Scientist: A phenylalanine sits on a strand of our target, a HicB-like antitoxin domain protein from Gammaproteobacteria, and helix 3 of a 79-residue minibinder lies against it.

The target sequence is MSIQYKALITLEEDGRFFVQFPTINEAFTEGQSFKEALFNAQEVLDLSLEGRLEDGLEIPAPDQAKSVENEYFITPAASIQSALLIHFNRGKQSLIELANILEVPAQEIESPKHDMTLIRLEKIARMMGKKLMVDFA

The starting binder is MEKKFRKLMWKLKRSDRKAHIYIQYKFGKLYRKFGFDYEDVKELLTLFRKGNVEEFLELLSEIAEEKGLDYEEVFKEIF

Modelled complex:
Amino acid sequence: MSIQYKALITLEEDGRFFVQFPTINEAFTEGQSFKEALFNAQEVLDLSLEGRLEDGLEIPAPDQAKSVENEYFITPAASIQSALLIHFNRGKQSLIELANILEVPAQEIESPKHDMTLIRLEKIARMMGKKLMVDFA
Amino acid sequence: MEKKFRKLMWKLKRSDRKAHIYIQYKFGKLYRKFGFDYEDVKELLTLFRKGNVEEFLELLSEIAEEKGLDYEEVFKEIF
Repeated sequence: MSIQYKALITLEEDGRFFVQFPTINEAFTEGQSFKEALFNAQEVLDLSLEGRLEDGLEIPAPDQAKSVENEYFITPAASIQSALLIHFNRGKQSLIELANILEVPAQEIESPKHDMTLIRLEKIARMMGKKLMVDFA
Repeated sequence: MEKKFRKLMWKLKRSDRKAHIYIQYKFGKLYRKFGFDYEDVKELLTLFRKGNVEEFLELLSEIAEEKGLDYEEVFKEIF
């Protein structure tokens, strides 16, 4: 499962590049160049996903197929990706159940702000019946 | 409200890129939390960036009234 979301980046008449995420509607930003807009897109995506996780809000499924002009796949930071992998793969298991077995507070399981070691992430994956696979894209 | 607007502008002048992105994200939350449309959010951000305090507060108030929203609640989302 690739953790990525489509950003729509459009050049406005005043020279600004505005960034919207069709499935994550509060993730809004701008840049004075395309490169700046891409960088800012990742930053605002991280903010939105972290905020939704903290508030227990719905997290849309990651985007898979590239389809149209001005749409770009944005990959969130590794800490966000780890949190979302747990979120999407835990299925019916509650955060409380996982937290009890791991002997940590429930809010730390899907929190990108708490340090997550590869050893801990692998243990969580096994508890969910999954195998942790690590790669560089 | 003007005072808080100017205080935030002054603070942002001394801040890095991440602080600016965080404020833009808060403007985006107007869309999600209060049902603003993207064109209104873009115009509010433009007025904010230019320091057009009176026009900004007027537009924010007009949108809040149009949507039947508590203006103070909407204002606090950004400030």

Colleague: That is target F28. The binder's helix 2 also runs along a target helix bearing E43, V44 and L47. Every structure and outcome here is predicted, and none is measured.

Scientist: Binder Q24 hydrogen-bonds to target T29 and the backbone of E30. What does Q24H do?

Colleague: Predicted binding is essentially unchanged. Histidine loses the backbone bond but keeps the one to T29 and rests against E30, which may suffice. Q24 stays.

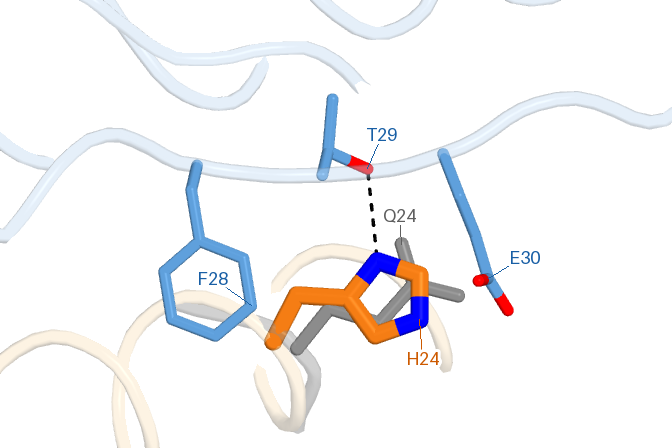
Q24H near target F28, T29 and E30, with the old side chain gray, the new one orange and target residues blue. Dashes in these pictures mark polar contacts in a single prediction; the description keeps to bonds found in a majority of the models.

Scientist: Binder K18 only grazes target E43. What about K18E?

Colleague: That mutant is a poorer predicted binder, with no reliable placement on the target. A negative charge beside E43 probably repels it.

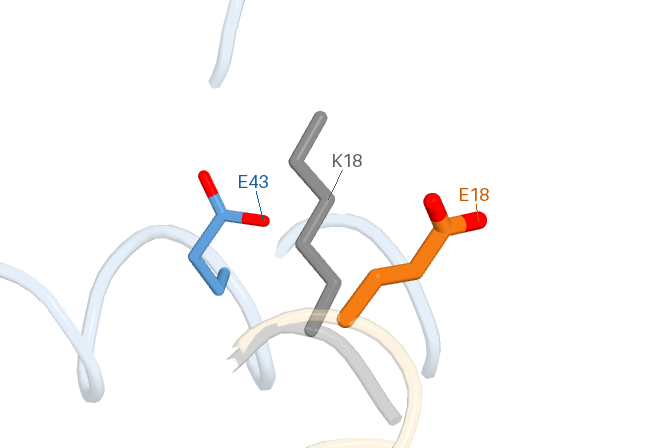
K18E beside target E43.

Scientist: Binder K42 forms a salt bridge with target E12 and lies against F18. And K42M?

Colleague: It is predicted to impair binding. Methionine touches target F28 instead, which apparently cannot make up for the salt bridge.

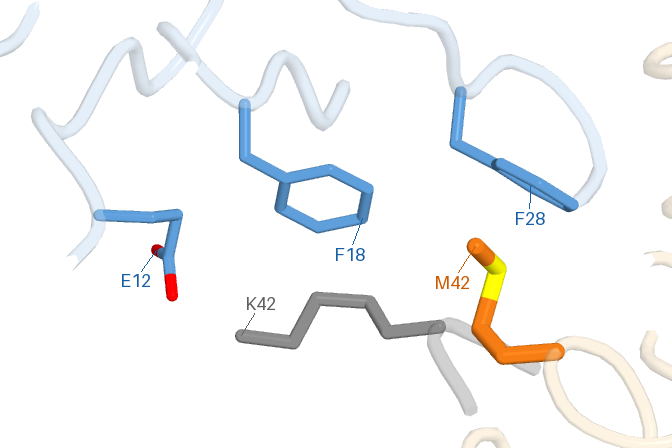
K42M with target E12, F18 and F28.

Scientist: Binder K29 rests against target E26. How does K29Y fare?

Colleague: It is a predicted loss, and the complex cannot be modelled with confidence. A bulky, neutral ring may suit this acidic loop less than a flexible lysine.

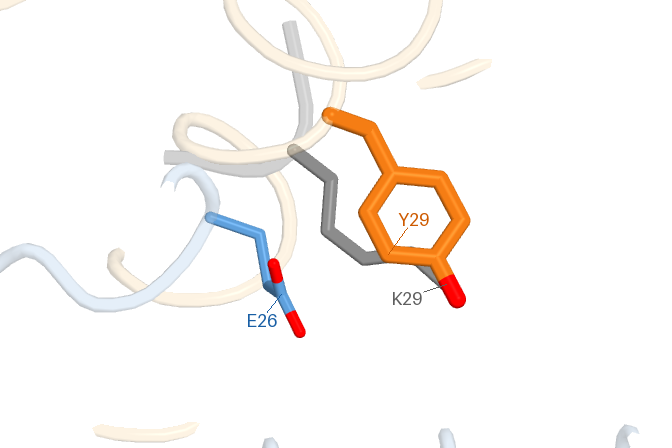
K29Y beside target E26.

Scientist: Binder Y31 leans on target N25. What happens with Y31N?

Colleague: Predicted binding is improved. Asparagine hydrogen-bonds to N25, so a small amide seems a better partner for this polar loop residue than a ring. Binder T46 also settles against target R16. This becomes the best design so far, and later mutants carry N31.

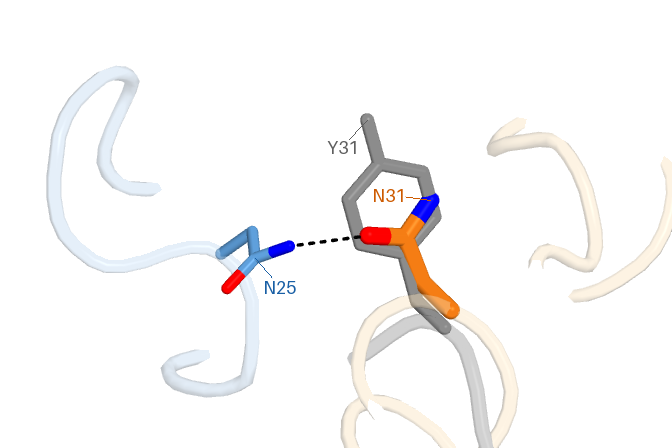
Y31N beside target N25.

Scientist: Back at binder K29, against target E26, what about K29R?

Colleague: It is computed to be unfavorable. Arginine only brushes target E26 and D55. Since it keeps the charge, the fit of lysine probably matters too.

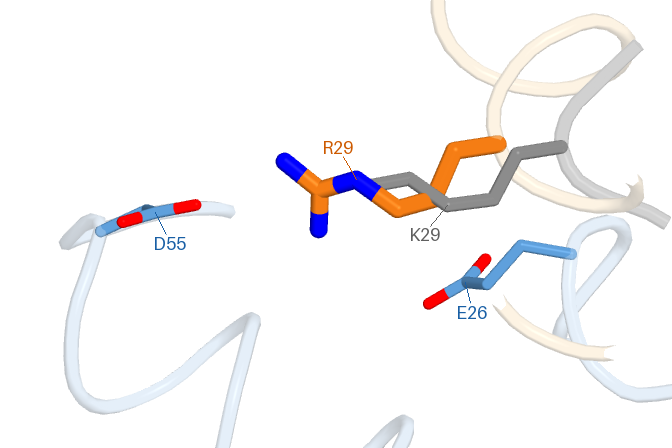
K29R with target E26 and D55.

Scientist: Binder G28 makes slight contact with target N25, E26 and F28. What does G28T do?

Colleague: Predicted binding is sharply reduced, and no dependable arrangement emerges. Glycine probably lets the helix approach the target closely, leaving no room for a branched side chain.

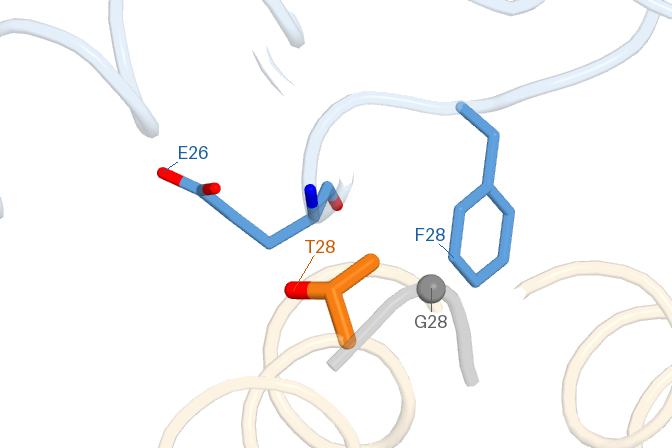
G28T near target E26 and F28.

Scientist: How about K18M, replacing the binder lysine that skims target E43?

Colleague: It is a far poorer predicted binder, although methionine makes fuller contact with E43. Both replacements here remove the positive charge, so attraction to E43 may matter, but the contacts don't explain the size of this loss.

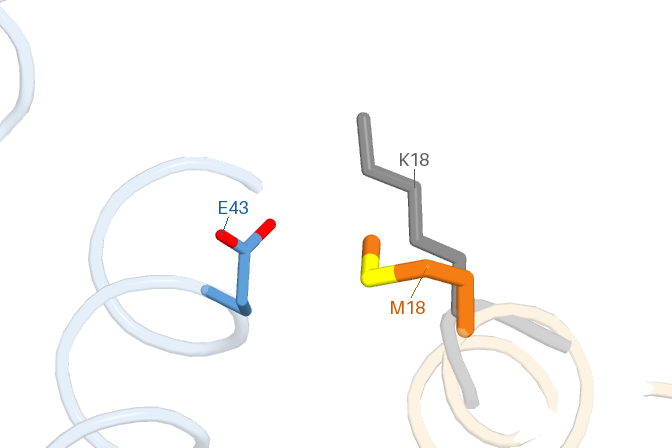
K18M beside target E43.

Scientist: In the best design so far, binder K42 pairs with target E12 and touches both F18 and F28. What of K42I?

Colleague: Predicted binding is reduced. Isoleucine keeps only the F18 contact and has no charge to offer E12, a likely cause.

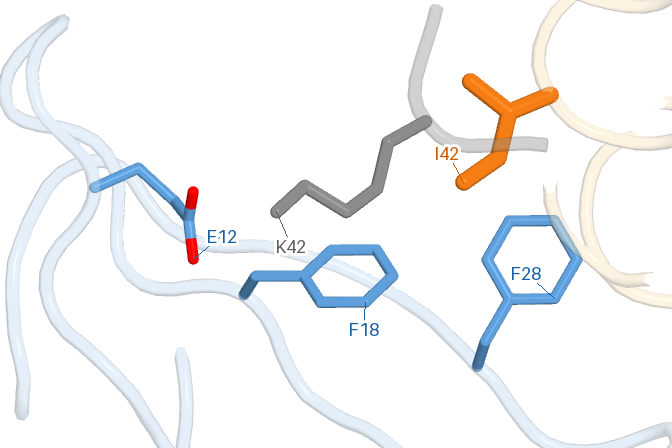
K42I with target E12, F18 and F28.

Scientist: And G28H, where the binder's glycine just reaches target N25, E26 and F28?

Colleague: That is a large predicted loss, with no trustworthy model of the complex. Like threonine, histidine probably crowds the target's loop and strand.

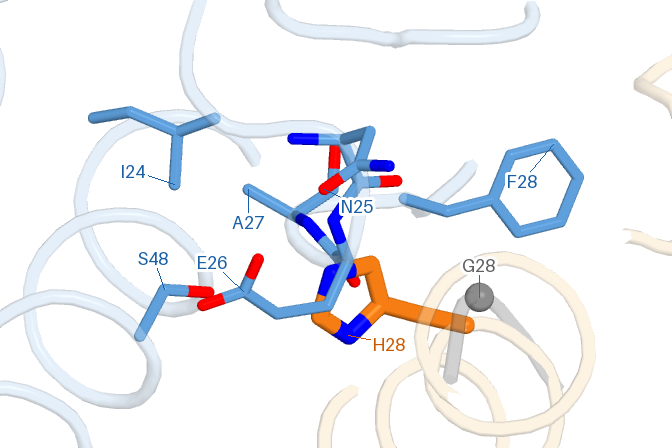
G28H laid onto the earlier design's pose, with target I24, N25, E26, A27, F28 and S48.

Scientist: Take K42L, in place of the binder lysine contacting target E12, F18 and F28.

Colleague: The edit is computed to be unfavorable. Leucine still touches both rings, which points to the missing E12 salt bridge as the cost.

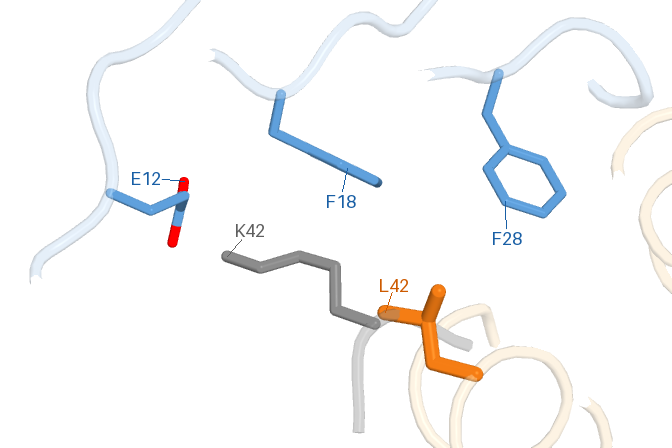
K42L with target E12, F18 and F28.

Scientist: What about K42Y, replacing that same lysine and its bridge to target E12?

Colleague: It is predicted to impair binding. Tyrosine leaves both rings and hydrogen-bonds to target R16 and E30. Those bonds seem not to repay the charge pair that every replacement here gives up.

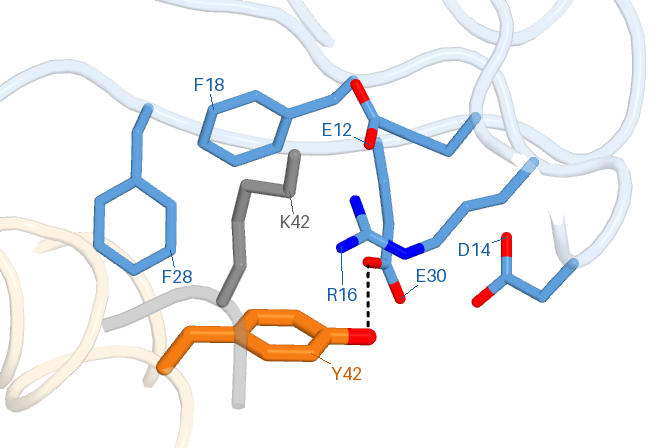
K42Y with target E12, D14, R16, F18, F28 and E30.

Scientist: Binder Y22 lies against target L47. How does Y22V do?

Colleague: Predicted binding stays about level. Valine hardly reaches L47, suggesting that this contact contributes little. Y22 is kept.

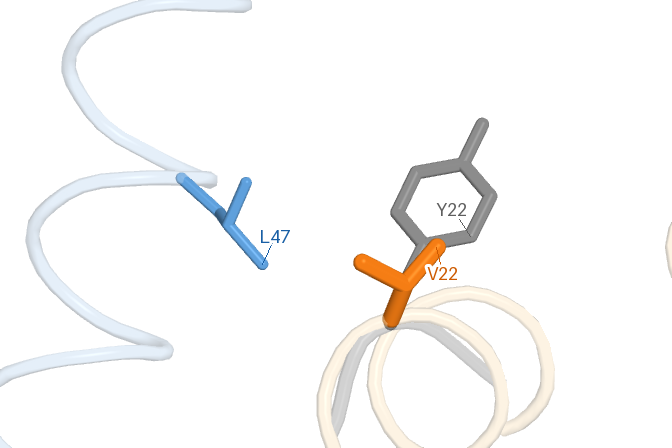
Y22V beside target L47.

Scientist: Binder R32 hydrogen-bonds to target N25 and forms a salt bridge with E26, with target R52 close by. What does R32Q do?

Colleague: It gives a predicted gain. Glutamine touches both loop residues and hydrogen-bonds to E26. Escaping the like charge of R52 plausibly outweighs losing the salt bridge. The best design so far now carries N31 and Q32.

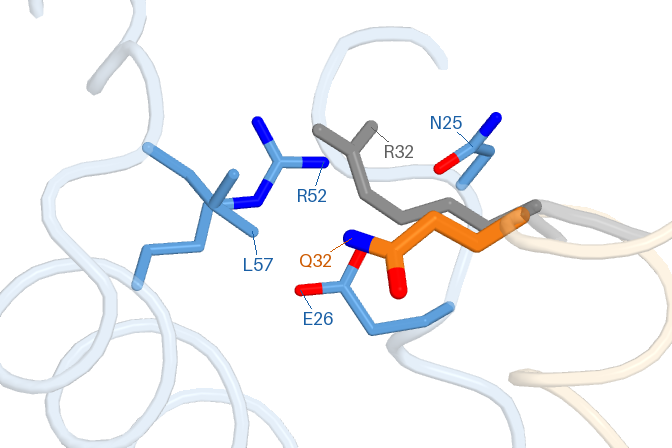
R32Q with target N25, E26, R52 and L57.

Scientist: Binder R17 now rests on target F39 and hydrogen-bonds to N40. And R17Q?

Colleague: There is no clear predicted change. Glutamine only skims target E36 and N40, so the arginine's contacts look dispensable. R17 remains.

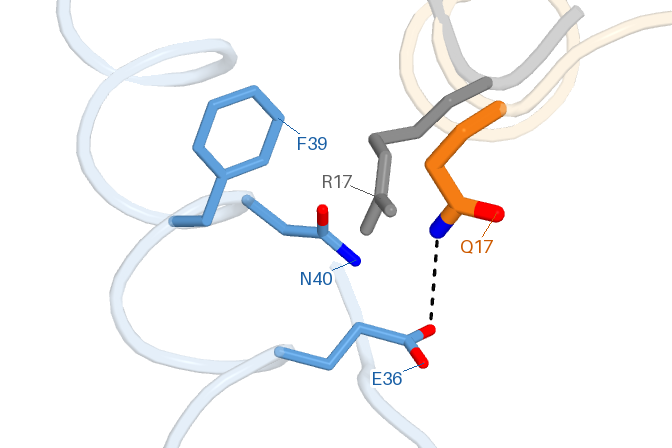
R17Q with target E36, F39 and N40.

Scientist: Binder I21 sits against target N40, E43 and V44. What happens with I21V?

Colleague: This mutant is a better predicted binder. Valine keeps all those contacts, while binder R17 gains a salt bridge to target E43 and binder Q24 settles against E30. Perhaps the smaller side chain lets the helix seat better. V21 joins the best design so far.

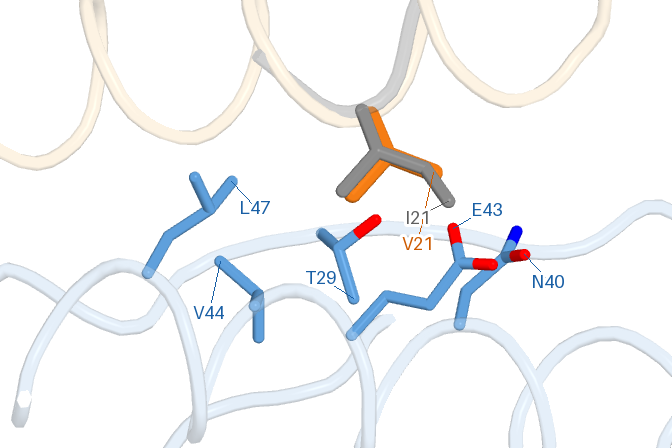
I21V with target T29, N40, E43, V44 and L47.

Scientist: Binder L45 lies on target F28. How about L45I?

Colleague: Predicted binding is reduced. Isoleucine still touches F28, so the contacts don't explain it. Branching nearer the backbone may fit the ring or the helix less well.

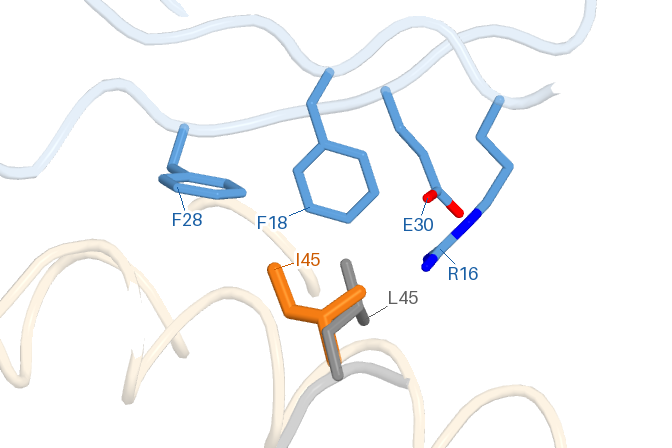
L45I with target R16, F18, F28 and E30.

Scientist: And Y22R, replacing the binder tyrosine against target L47?

Colleague: Predicted binding is about the same. Arginine makes only glancing contact with L47, and binder L45 picks up target E30. As with valine, the position seems tolerant, and Y22 stays.

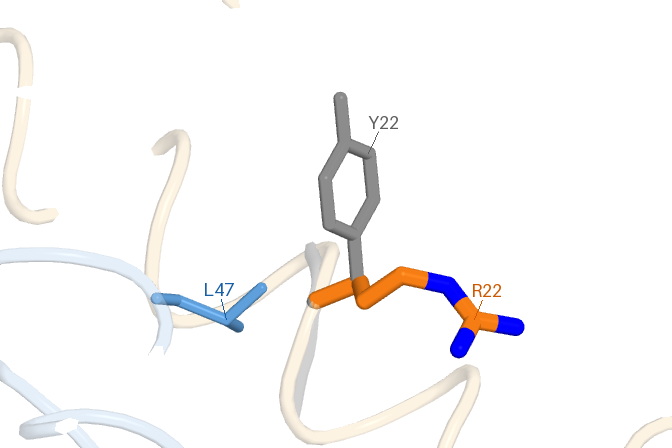
Y22R beside target L47.

Scientist: Which design is best overall?

Colleague: The one carrying Y31N, R32Q and I21V. It is a far better predicted binder than the start, with a confidently modelled interface.

Its sequence is MEKKFRKLMWKLKRSDRKAHVYIQYKFGKLNQKFGFDYEDVKELLTLFRKGNVEEFLELLSEIAEEKGLDYEEVFKEIF

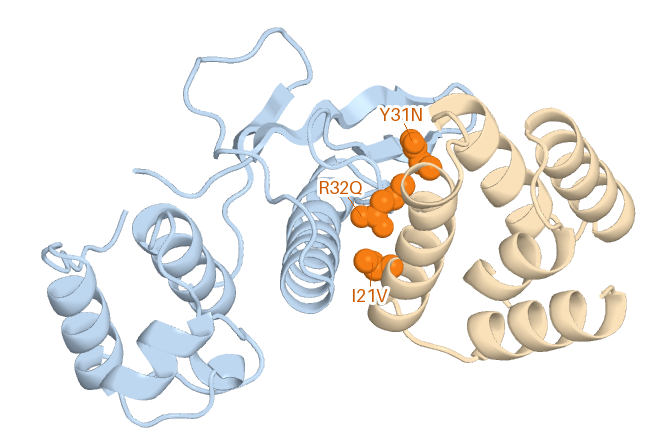
The final complex, with the target pale blue, the binder pale orange and the side chains that differ from the start as orange spheres.

Scientist: So what does this target want from a binder?

Colleague: On helix 2, the predictions favor a compact valine at 21 against target V44, and glycine at 28, where both larger residues are large predicted losses. They favor neutral amides at 31 and 32, bonding to target N25 and E26, and lysines at 18 and 29, near target E43 and E26. On helix 3, they favor lysine at 42 for target E12 and leucine at 45 on target F28.

Binder Y38 and V41 also cover F28, binder Y25 meets target V44 and L47, and binder T46 and R49 bond to target R16 and E30 respectively, though none of these is tested by an edit. Binder positions 17, 22 and 24 tolerate the substitutions tried.

The predictions argue against adding bulk at 28, against trading the lysines at 18, 29 or 42 for hydrophobic contact, and probably against a positive charge near target R52.